# Fitting a minibinder to the strand edge of a CinA family protein

A lone tryptophan sits in a loop at the rim of this site on a CinA family protein from Chloroflexota. Nearby, an exposed strand and neighbouring helices present a mix of leucines, glutamates and arginines to a 65-residue minibinder.

Target sequence: MAAERRGTRRNRPSAGPVGTGGEMSEREDLDRARELGRLLVARGWMLATAESCTGGLIGHLLTELSGSSDFFTGGIISYSNEVKIHLLGVSEEDIRRHGAVSAQVARQMAQGARRVTGAQVAVSVTGIAGPTGATPDKPLGTTFIGLSSPLGELTEQHQWPLDRTGNKLCSARRALDLVIELLQER

Starting binder: MSWLEELLERYGDDARIEIDITPEEIVVRIESDDPELPDGEPRVPFPSARQRRAARRLFRRMVRR

This is the structural model for those sequences.
């Protein structure tokens, strides 16, 4: 496949309006990871992740930055409910009552990531990237992002309007930006 | 100053906060050892963008202490 083997320029198919400028987006993602790392190191904090629908994309964006081990402890790809329950300590009852795509589960995923890694802050993502998986009350693109710190948790619900890859990328980038926003002075 | 910020100042540095932000509501839960503080979860129905930003600023103030 010519588009996939190229390290230099060739017109690649685009899935939509998001993510079509690979080199510009890649630089933006590296800048994002660099800023986040600077803030974490200045605070003396380490970051962990708990990913479901993003499939490891948050960890990928972080580890593209050389030296990310200075601020990133690691992550758990809790794709199945069993991994959420057994590795991250997510309540089985809460999954039954609210679904895996919920504020409760996102919060517990982030709390679990902090606990198992020793990080001071963790971010989590659980959601429905598509094209399948919607439920009557949770349409495609429904995503919960969690943030856990020593003094509390924050969750955000988002509704991403893109294709599967676009929704995953929106979620991963928002998760990183949420931690940046937490730590920046402004 | 929002009522959320005033509530946090009463709990001091040792309180824990949980905030859920959705299009339909913001829910705030504060855990404190003070038995005289009311049980409950303040809620803001159908929050504006300004209210959602205020909730994020409140969270940031808490965890940066």
């Amino acid at each position: 496949m010519a588009a996939e083997r190229r390290g230099t320029r060739r017109n690649r198919p685009s899935a939509g309006p998001v993510g079509t400028g690979g080199e510009m987006s890649e630089r933006e993602d590296l800048d994002r990871a660099r800023e986040l790392g600077r803030l974490l190191v200045a605070r003396g904090w380490m970051l962990a992740t708990a990913e479901s629908c993003t499939g490891g994309l948050i960890g990928h964006l972080l580890t593209e930055l050389s030296g990310s081990s200075d601020f990133f402890t690691g992550g758990i790809i809790s794709y199945s409910n069993e991994v959420k329950i057994h590795l991250l300590g997510v309540s089985e009852e809460d999954i039954r009552r609210h679904g895996a795509v919920s504020a409760q589960v996102a919060r517990q995923m982030a709390q679990g990531a902090r606990r198992v890694t020793g990080a001071q802050v963790a971010v989590s993502v659980t959601g429905i990237a598509g094209p399948t998986g919607a439920t009557p009350d949770k349409p495609l693109g429904t995503t919960f992002i969690g943030l856990s710190s020593p003094l509390g948790e924050l969750t955000e619900q988002h509704q991403w309007p893109l294709d599967r890859t676009g929704n995953k990328l929106c979620s991963a980038r928002r998760a990183l930006d949420l931690v940046i926003e937490l730590l920046q002075e402004r | 100053m929002s009522w959320l910020e005033e509530l946090l100042e009463r709990y001091g540095d040792d309180a824990r906060i949980e905030i859920d932000i959705t299009p339909e509501e913001i829910v705030v839960r504060i855990e404190s050892d003070d038995p005289e503080l009311p049980d409950g979860e303040p809620r803001v129905p159908f929050p504006s963008a300004r209210q959602r930003r205020a909730a994020r600023r409140l969270f940031r103030r808490m965890v940066r202490r």

All structures and effects here are computed by modelling, and none is measured. The binder's first strand pairs with the target's strand through backbone hydrogen bonds spanning L151 to Q157, while its second helix lies over the target's L154 and L182. Each variant is built on and compared with the reference, the best design up to that point.

## 1. R64A

If you tried R64A in the binder, what outcome for binding would you anticipate?

Prediction: Essentially no change. The binder's R64, at the end of the second helix, forms hydrogen bonds with the target's R43 and the backbone of Q184. Alanine only grazes R43. Those bonds appear dispensable, perhaps because a chain end is mobile and exposed to water. The starting design remains the reference.

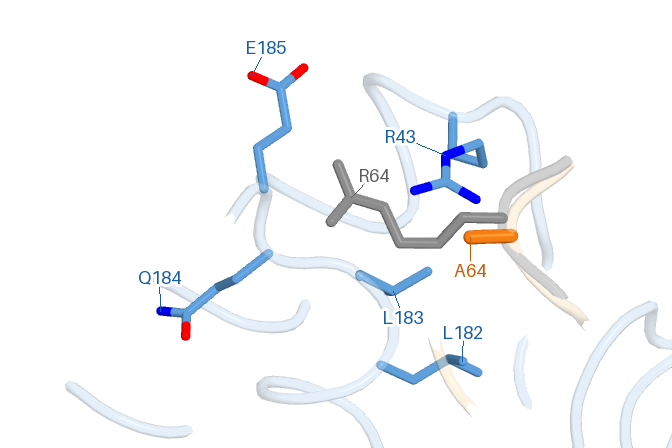
R64A beside the target's R43, L182 and Q184, with the old side chain gray, the new one orange and target residues blue. These views use one predicted model apiece and draw its polar contacts as dashes; the text goes by what most predictions agree on, which may be fewer bonds.

## 2. R50E+F59Y

Does R50E+F59Y reduce the binder's affinity for the target?

Prediction: Yes, affinity seems to decrease. Both positions lie in the second helix, but position 50 has no lasting target contact with either side chain. The binder's F59 nestles against the target's L147, G152, E153, L154 and L182. Tyrosine keeps that packing and adds hydrogen bonds to S149 and the G152 backbone. This makes F59Y the likelier cause, though the pair alone cannot prove it. Neither mutation is kept.

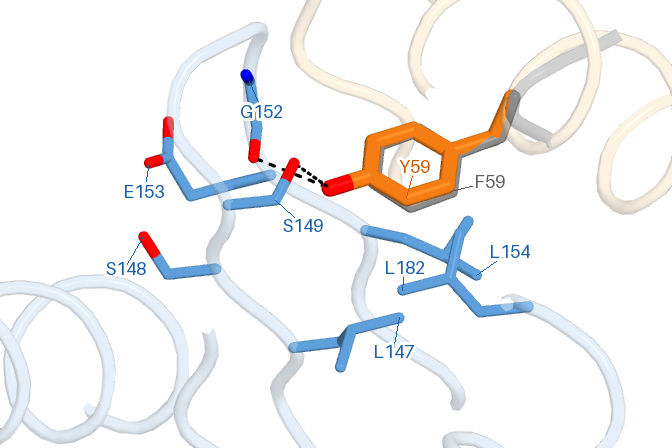
F59Y among the target's L147, S149, G152, L154 and L182.

## 3. D13G+A15G

Is the D13G+A15G variant a weaker or stronger partner for the target?

Prediction: Stronger, it appears. The binder's position 13, in a loop, makes no persistent contact before or after. Position 15, at the start of the first strand, only brushes the target's L151 as either residue. Far away, the binder's R64 gains a hydrogen bond to the target's L182 backbone.

Contacts at the mutated positions do not explain the gain. Glycine's flexibility may help the strand settle, but neither mutation can be credited alone. This variant becomes the reference.

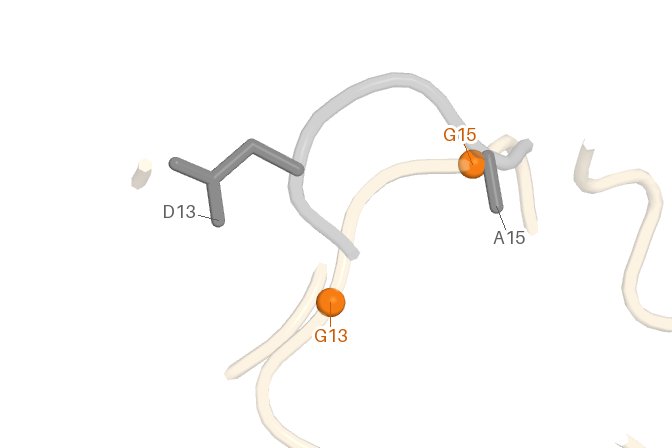
D13G and A15G, with no target residue near enough to be drawn.

## 4. F59Y

Does the F59Y variant bind the target more tightly or more loosely than the reference does?

Prediction: More loosely. Tyrosine again keeps phenylalanine's packing and forms hydrogen bonds with the target's S149 and G152 backbone. Nearby contacts shift, with the binder's V63 leaving the target's L151 and meeting W45.

On its own, then, the added hydroxyl is enough to lower predicted binding. It probably crowds a snug, largely nonpolar patch, or costs more to strip of water than its new bonds repay. F59 stays.

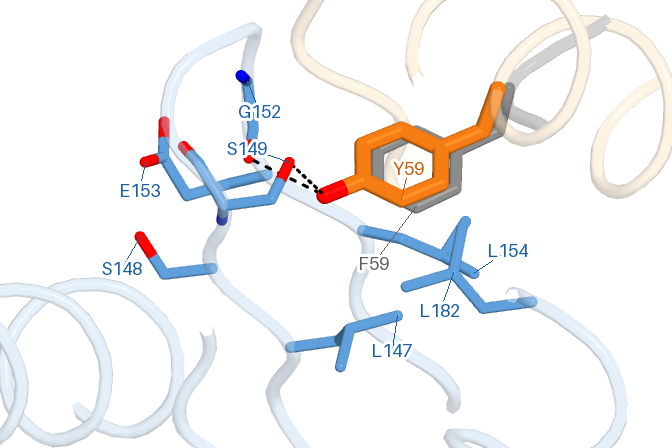
F59Y with the target's S149, G152, L154 and L182.

## 5. E18Q+F59Y

How would E18Q+F59Y change the interaction with the target?

Prediction: It would weaken it. The binder's E18, in the first strand, forms a salt bridge with the target's R107 but also lies near the negative E153. Glutamine gives up the bridge, still rests against R107 and forms a hydrogen bond with E153. Y59 makes the same contacts as before. Since F59Y is unfavorable alone, the decline need not involve E18Q. The reference is unchanged.

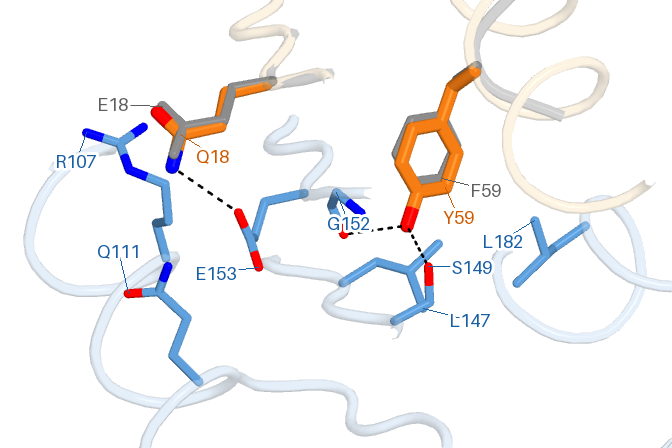
E18Q and F59Y with the target's R107, E153, S149 and G152.

## 6. E18Q

If you made only E18Q in the binder, what would you expect for binding?

Prediction: Essentially no change. Glutamine again trades the salt bridge with the target's R107 for a hydrogen bond to E153, and it removes the repulsion between the two glutamates. These effects plausibly cancel, which points to F59Y as the source of the previous decline. The reference keeps E18.

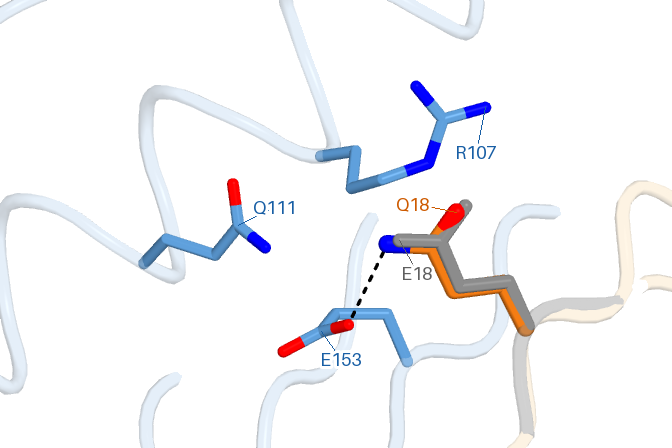
E18Q near the target's R107, Q111 and E153.

## 7. E18K

Does E18K reduce the binder's affinity for the target?

Prediction: Yes, affinity seems to fall sharply. Lysine lies against the target's R107 and E153 but forms neither glutamate's salt bridge nor glutamine's hydrogen bond. The binder's R16 also loses its packing against the target's L151 and G152.

Glutamine shows that the bridge can be spared, so the likely problem is a positive charge beside R107 with no compensating bond. The mutation is dropped.

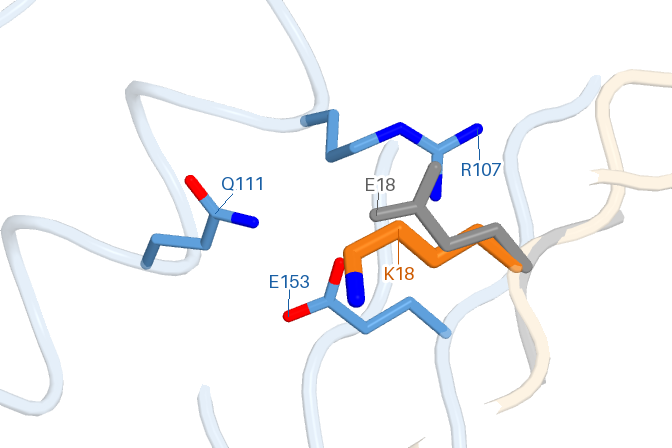
E18K beside the target's R107, Q111 and E153.

## 8. R16I

Is the R16I variant a weaker or stronger partner for the target?

Prediction: Much weaker, it appears. The binder's R16, early in the first strand, forms a salt bridge with the target's E153, bonds to the S149 backbone and lies across L151 and G152, despite the like charge of R114 nearby. Isoleucine retains only a glancing contact with L151, and the binder's I17 loses its backbone bond to that residue.

Arginine's reach and polar tip seem to secure this end of the strand pair, which a short, nonpolar side chain cannot do. R16 is retained.

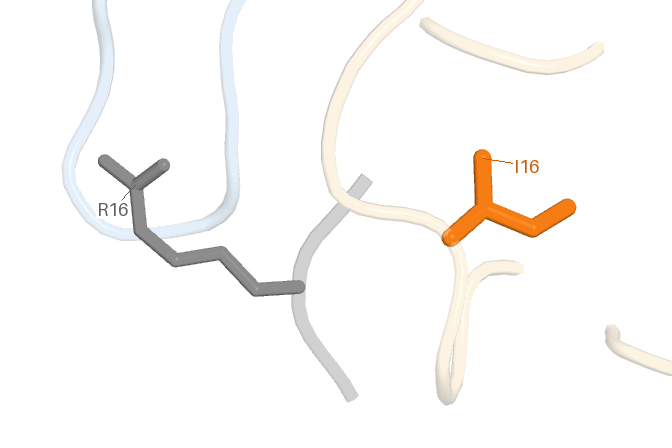
R16I, with the old binder laid onto the new pose and no target residue close enough to be drawn.

## 9. R56K

Compared with the reference, does the R56K variant hold the target more tightly or more loosely?

Prediction: Neither; it binds about as well. In the binder's second helix, arginine and lysine both form a salt bridge with the target's E156, and both sit near the positive R174. Either long, positive side chain apparently serves. The reference keeps R56.

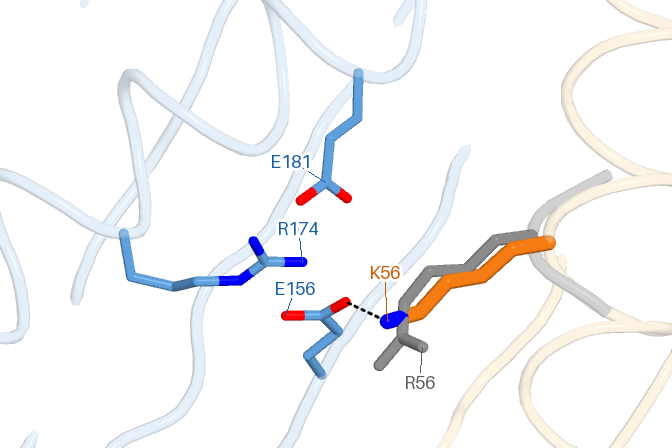
R56K near the target's E156, R174 and E181.

## 10. D20R

How would D20R change the interaction with the target?

Prediction: It would weaken it. From the first strand, the binder's D20 forms a salt bridge with the target's R107 and a hydrogen bond with T155. Arginine loses both and only leans on A103. The lost bonds and a positive charge near R107 could each contribute, echoing E18K on the same face of the strand. D20 stays.

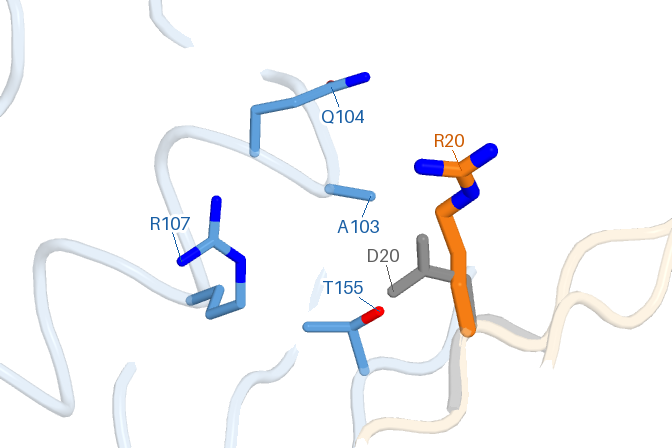
D20R with the target's A103, R107 and T155.

## 11. F59K+R60L

If you tried F59K+R60L, what outcome for binding would you anticipate?

Prediction: A steep decline. In the reference, the binder's F59 covers the patch around the target's L154 and L182, while R60 rests on L182 and bonds to the backbones of L182 and Q184. The variant cannot be placed reliably on the target, so its new contacts are unknown.

Putting a charge where an aromatic ring meets leucines is a plausible cause, but leucine also lacks R60's bonding groups, and the effects cannot be separated. Both mutations are discarded.

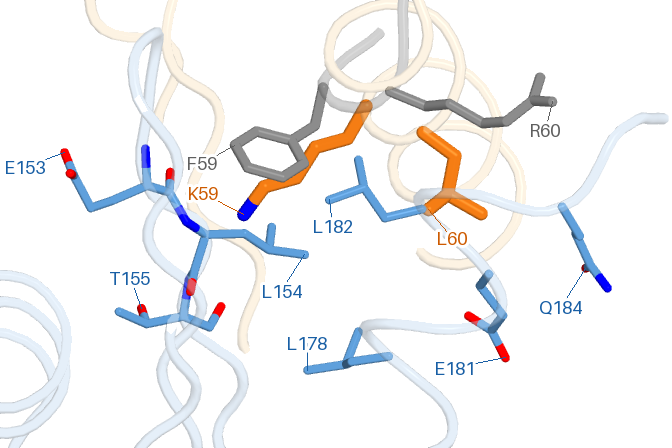
F59K and R60L, with the variant laid onto the earlier design's pose beside the target's L154, L182 and Q184.

## 12. V63R

Does V63R reduce the binder's affinity for the target?

Prediction: Yes, affinity seems to drop steeply. The binder's V63, near the end of the second helix, fits against the target's L151, G152 and L182. Arginine hardly reaches even L151, and the adjacent binder residue R64 loses its contacts with the target's R43 and L182. A long, charged side chain probably cannot fit where the compact valine does, displacing the helix end. V63 is retained.

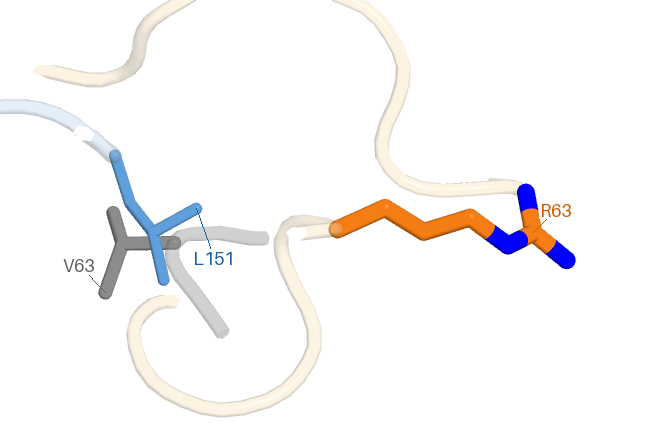
V63R near the target's L151, with the old binder laid onto the new pose.

## 13. L58F

Is the L58F variant a weaker or stronger partner for the target?

Prediction: Apparently neither. Although it neighbours F59 in the binder's second helix, position 58 makes no sustained target contact as leucine or phenylalanine. The binder's R60 and R64 exchange some contacts around the target's E181 to Q184, with no evident net benefit. L58 stays.

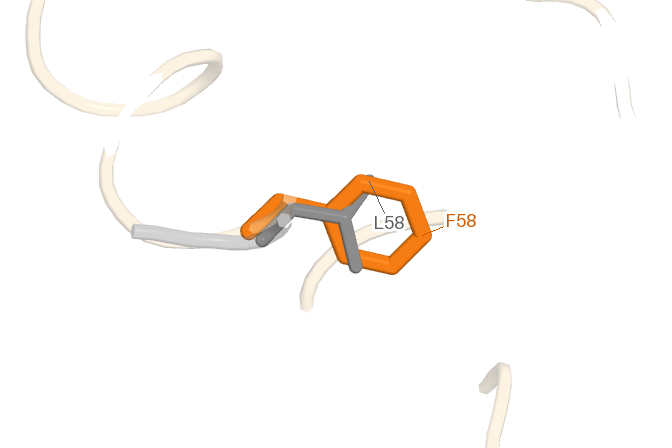
L58F, with no target residue close enough to appear.

## 14. T22D+V63R

Would the T22D+V63R variant bind more tightly or more loosely than the reference?

Prediction: Far more loosely. Position 22, at the end of the binder's first strand, touches the target's Q157 as either threonine or aspartate. R63 again gives up valine's packing and only skims the target's L151. V63R alone causes a large predicted loss, so it could account for this one. T22D does not rescue it, and its own effect is unknown. Neither is carried forward.

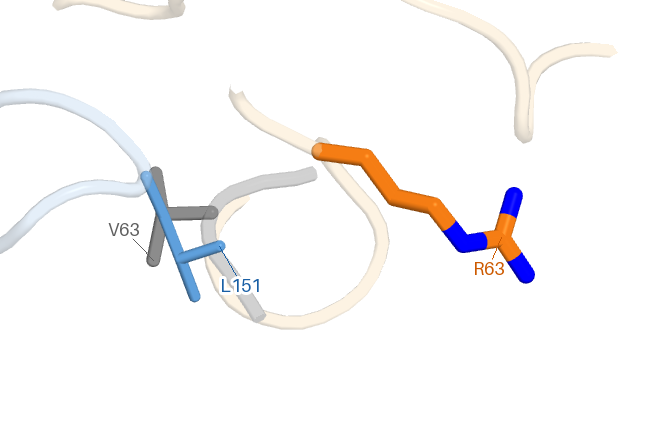
V63R beside the target's L151, shown with the old binder laid onto the new pose.

## 15. I21L

How would I21L change the interaction with the target?

Prediction: It likely wouldn't change it. The binder's I21 makes backbone hydrogen bonds with the target's T155 and Q157 and packs against L154. Leucine preserves these contacts and also touches E156. A similarly sized nonpolar side chain seems to do the same job. The reference keeps I21.

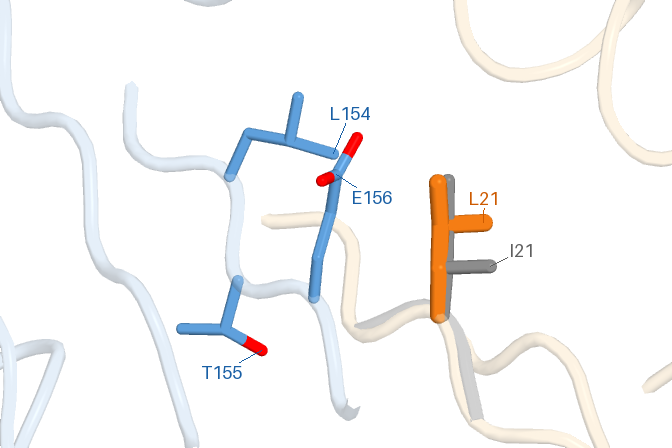
I21L alongside the target's L154, T155 and E156.

## 16. I17V

If you tried I17V, what would you expect to happen to binding?

Prediction: Essentially no change. The binder's position 17 pairs with the target's L151 and E153 through backbone hydrogen bonds, which valine preserves. Both residues branch near the backbone and suit a strand, so isoleucine's extra carbon seems to add little. The reference is unchanged.

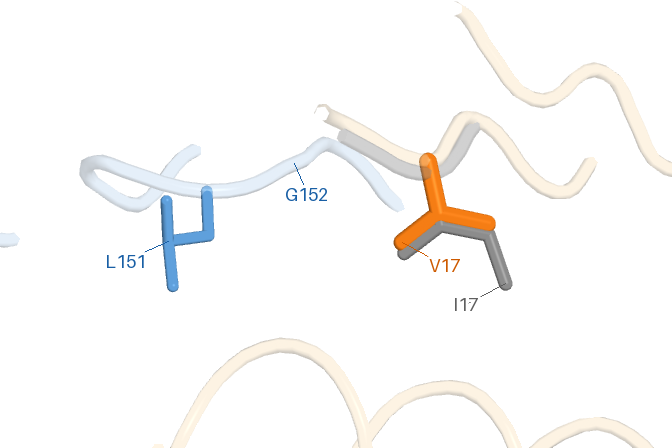
I17V next to the target's L151 and G152.

## 17. I17T

Does I17T reduce the binder's affinity for the target?

Prediction: No, affinity seems to increase. Threonine keeps the same backbone bonds to the target's L151 and E153. Elsewhere, the binder's R16 gains a bond to the target's P150 backbone, D20 meets A103 and R60 meets E181. Some contacts lapse, including those of the binder's R16 with L151 and F59 with L147.

Valine has nearly the same shape and brings no predicted gain, so threonine's hydroxyl may be what helps. It makes no direct bond to the target, however, and the mechanism remains unclear. This variant becomes the reference.

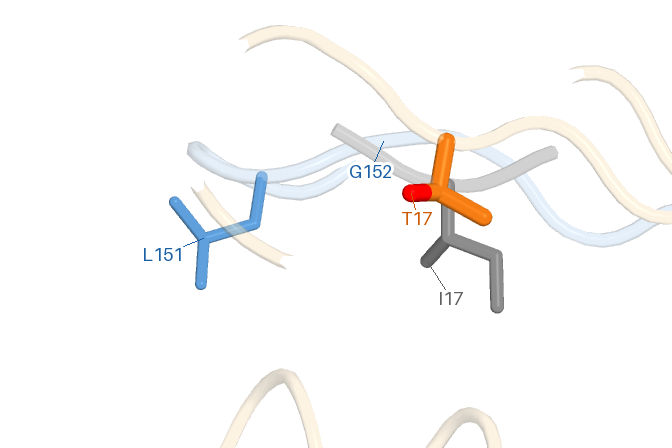
I17T next to the target's L151 and G152.

## The resulting design

The best design overall carries D13G+A15G+I17T. It is predicted to bind better than the starting design, and its interface is modelled with confidence.

Final binder: MSWLEELLERYGGDGRTEIDITPEEIVVRIESDDPELPDGEPRVPFPSARQRRAARRLFRRMVRR

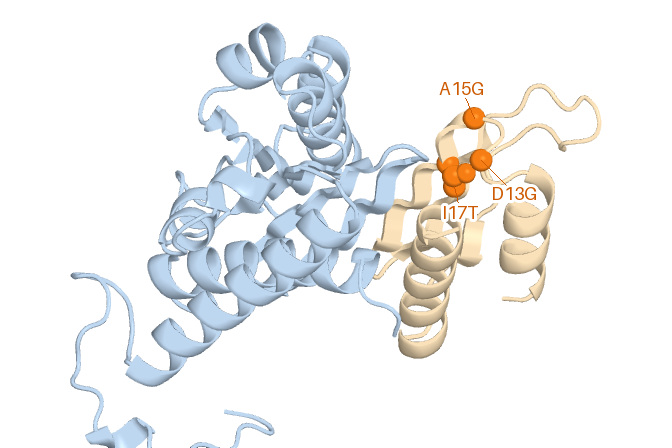
The whole final complex, with the target pale blue, the binder pale orange and side chains that differ from the start shown as orange spheres.

## What this target wants from a binder

The predictions favor a strand that pairs with the target's L151 to Q157 through the backbones of binder positions 17, 19 and 21. Threonine does best of the residues compared at 17, and isoleucine or leucine serves at 21. Glycines at 13 and 15 are favored as a pair.

The strand's side chains should suit the target's charges. The models prefer arginine at 16 for the target's E153, and aspartate at 20 for R107 and T155. Position 18 accepts glutamate or glutamine.

On the helix, the predictions favor phenylalanine at 59 and compact valine at 63, covering the largely nonpolar patch around the target's L182. Arginine or lysine at 56 can pair with the target's E156, while binder positions 58 and 64 tolerate the substitutions tried.

The changes to avoid, according to these predictions, are positive charge at 18 or 20, isoleucine at 16, arginine at 63, the F59K+R60L pair, and tyrosine at 59, despite its extra hydrogen bonds.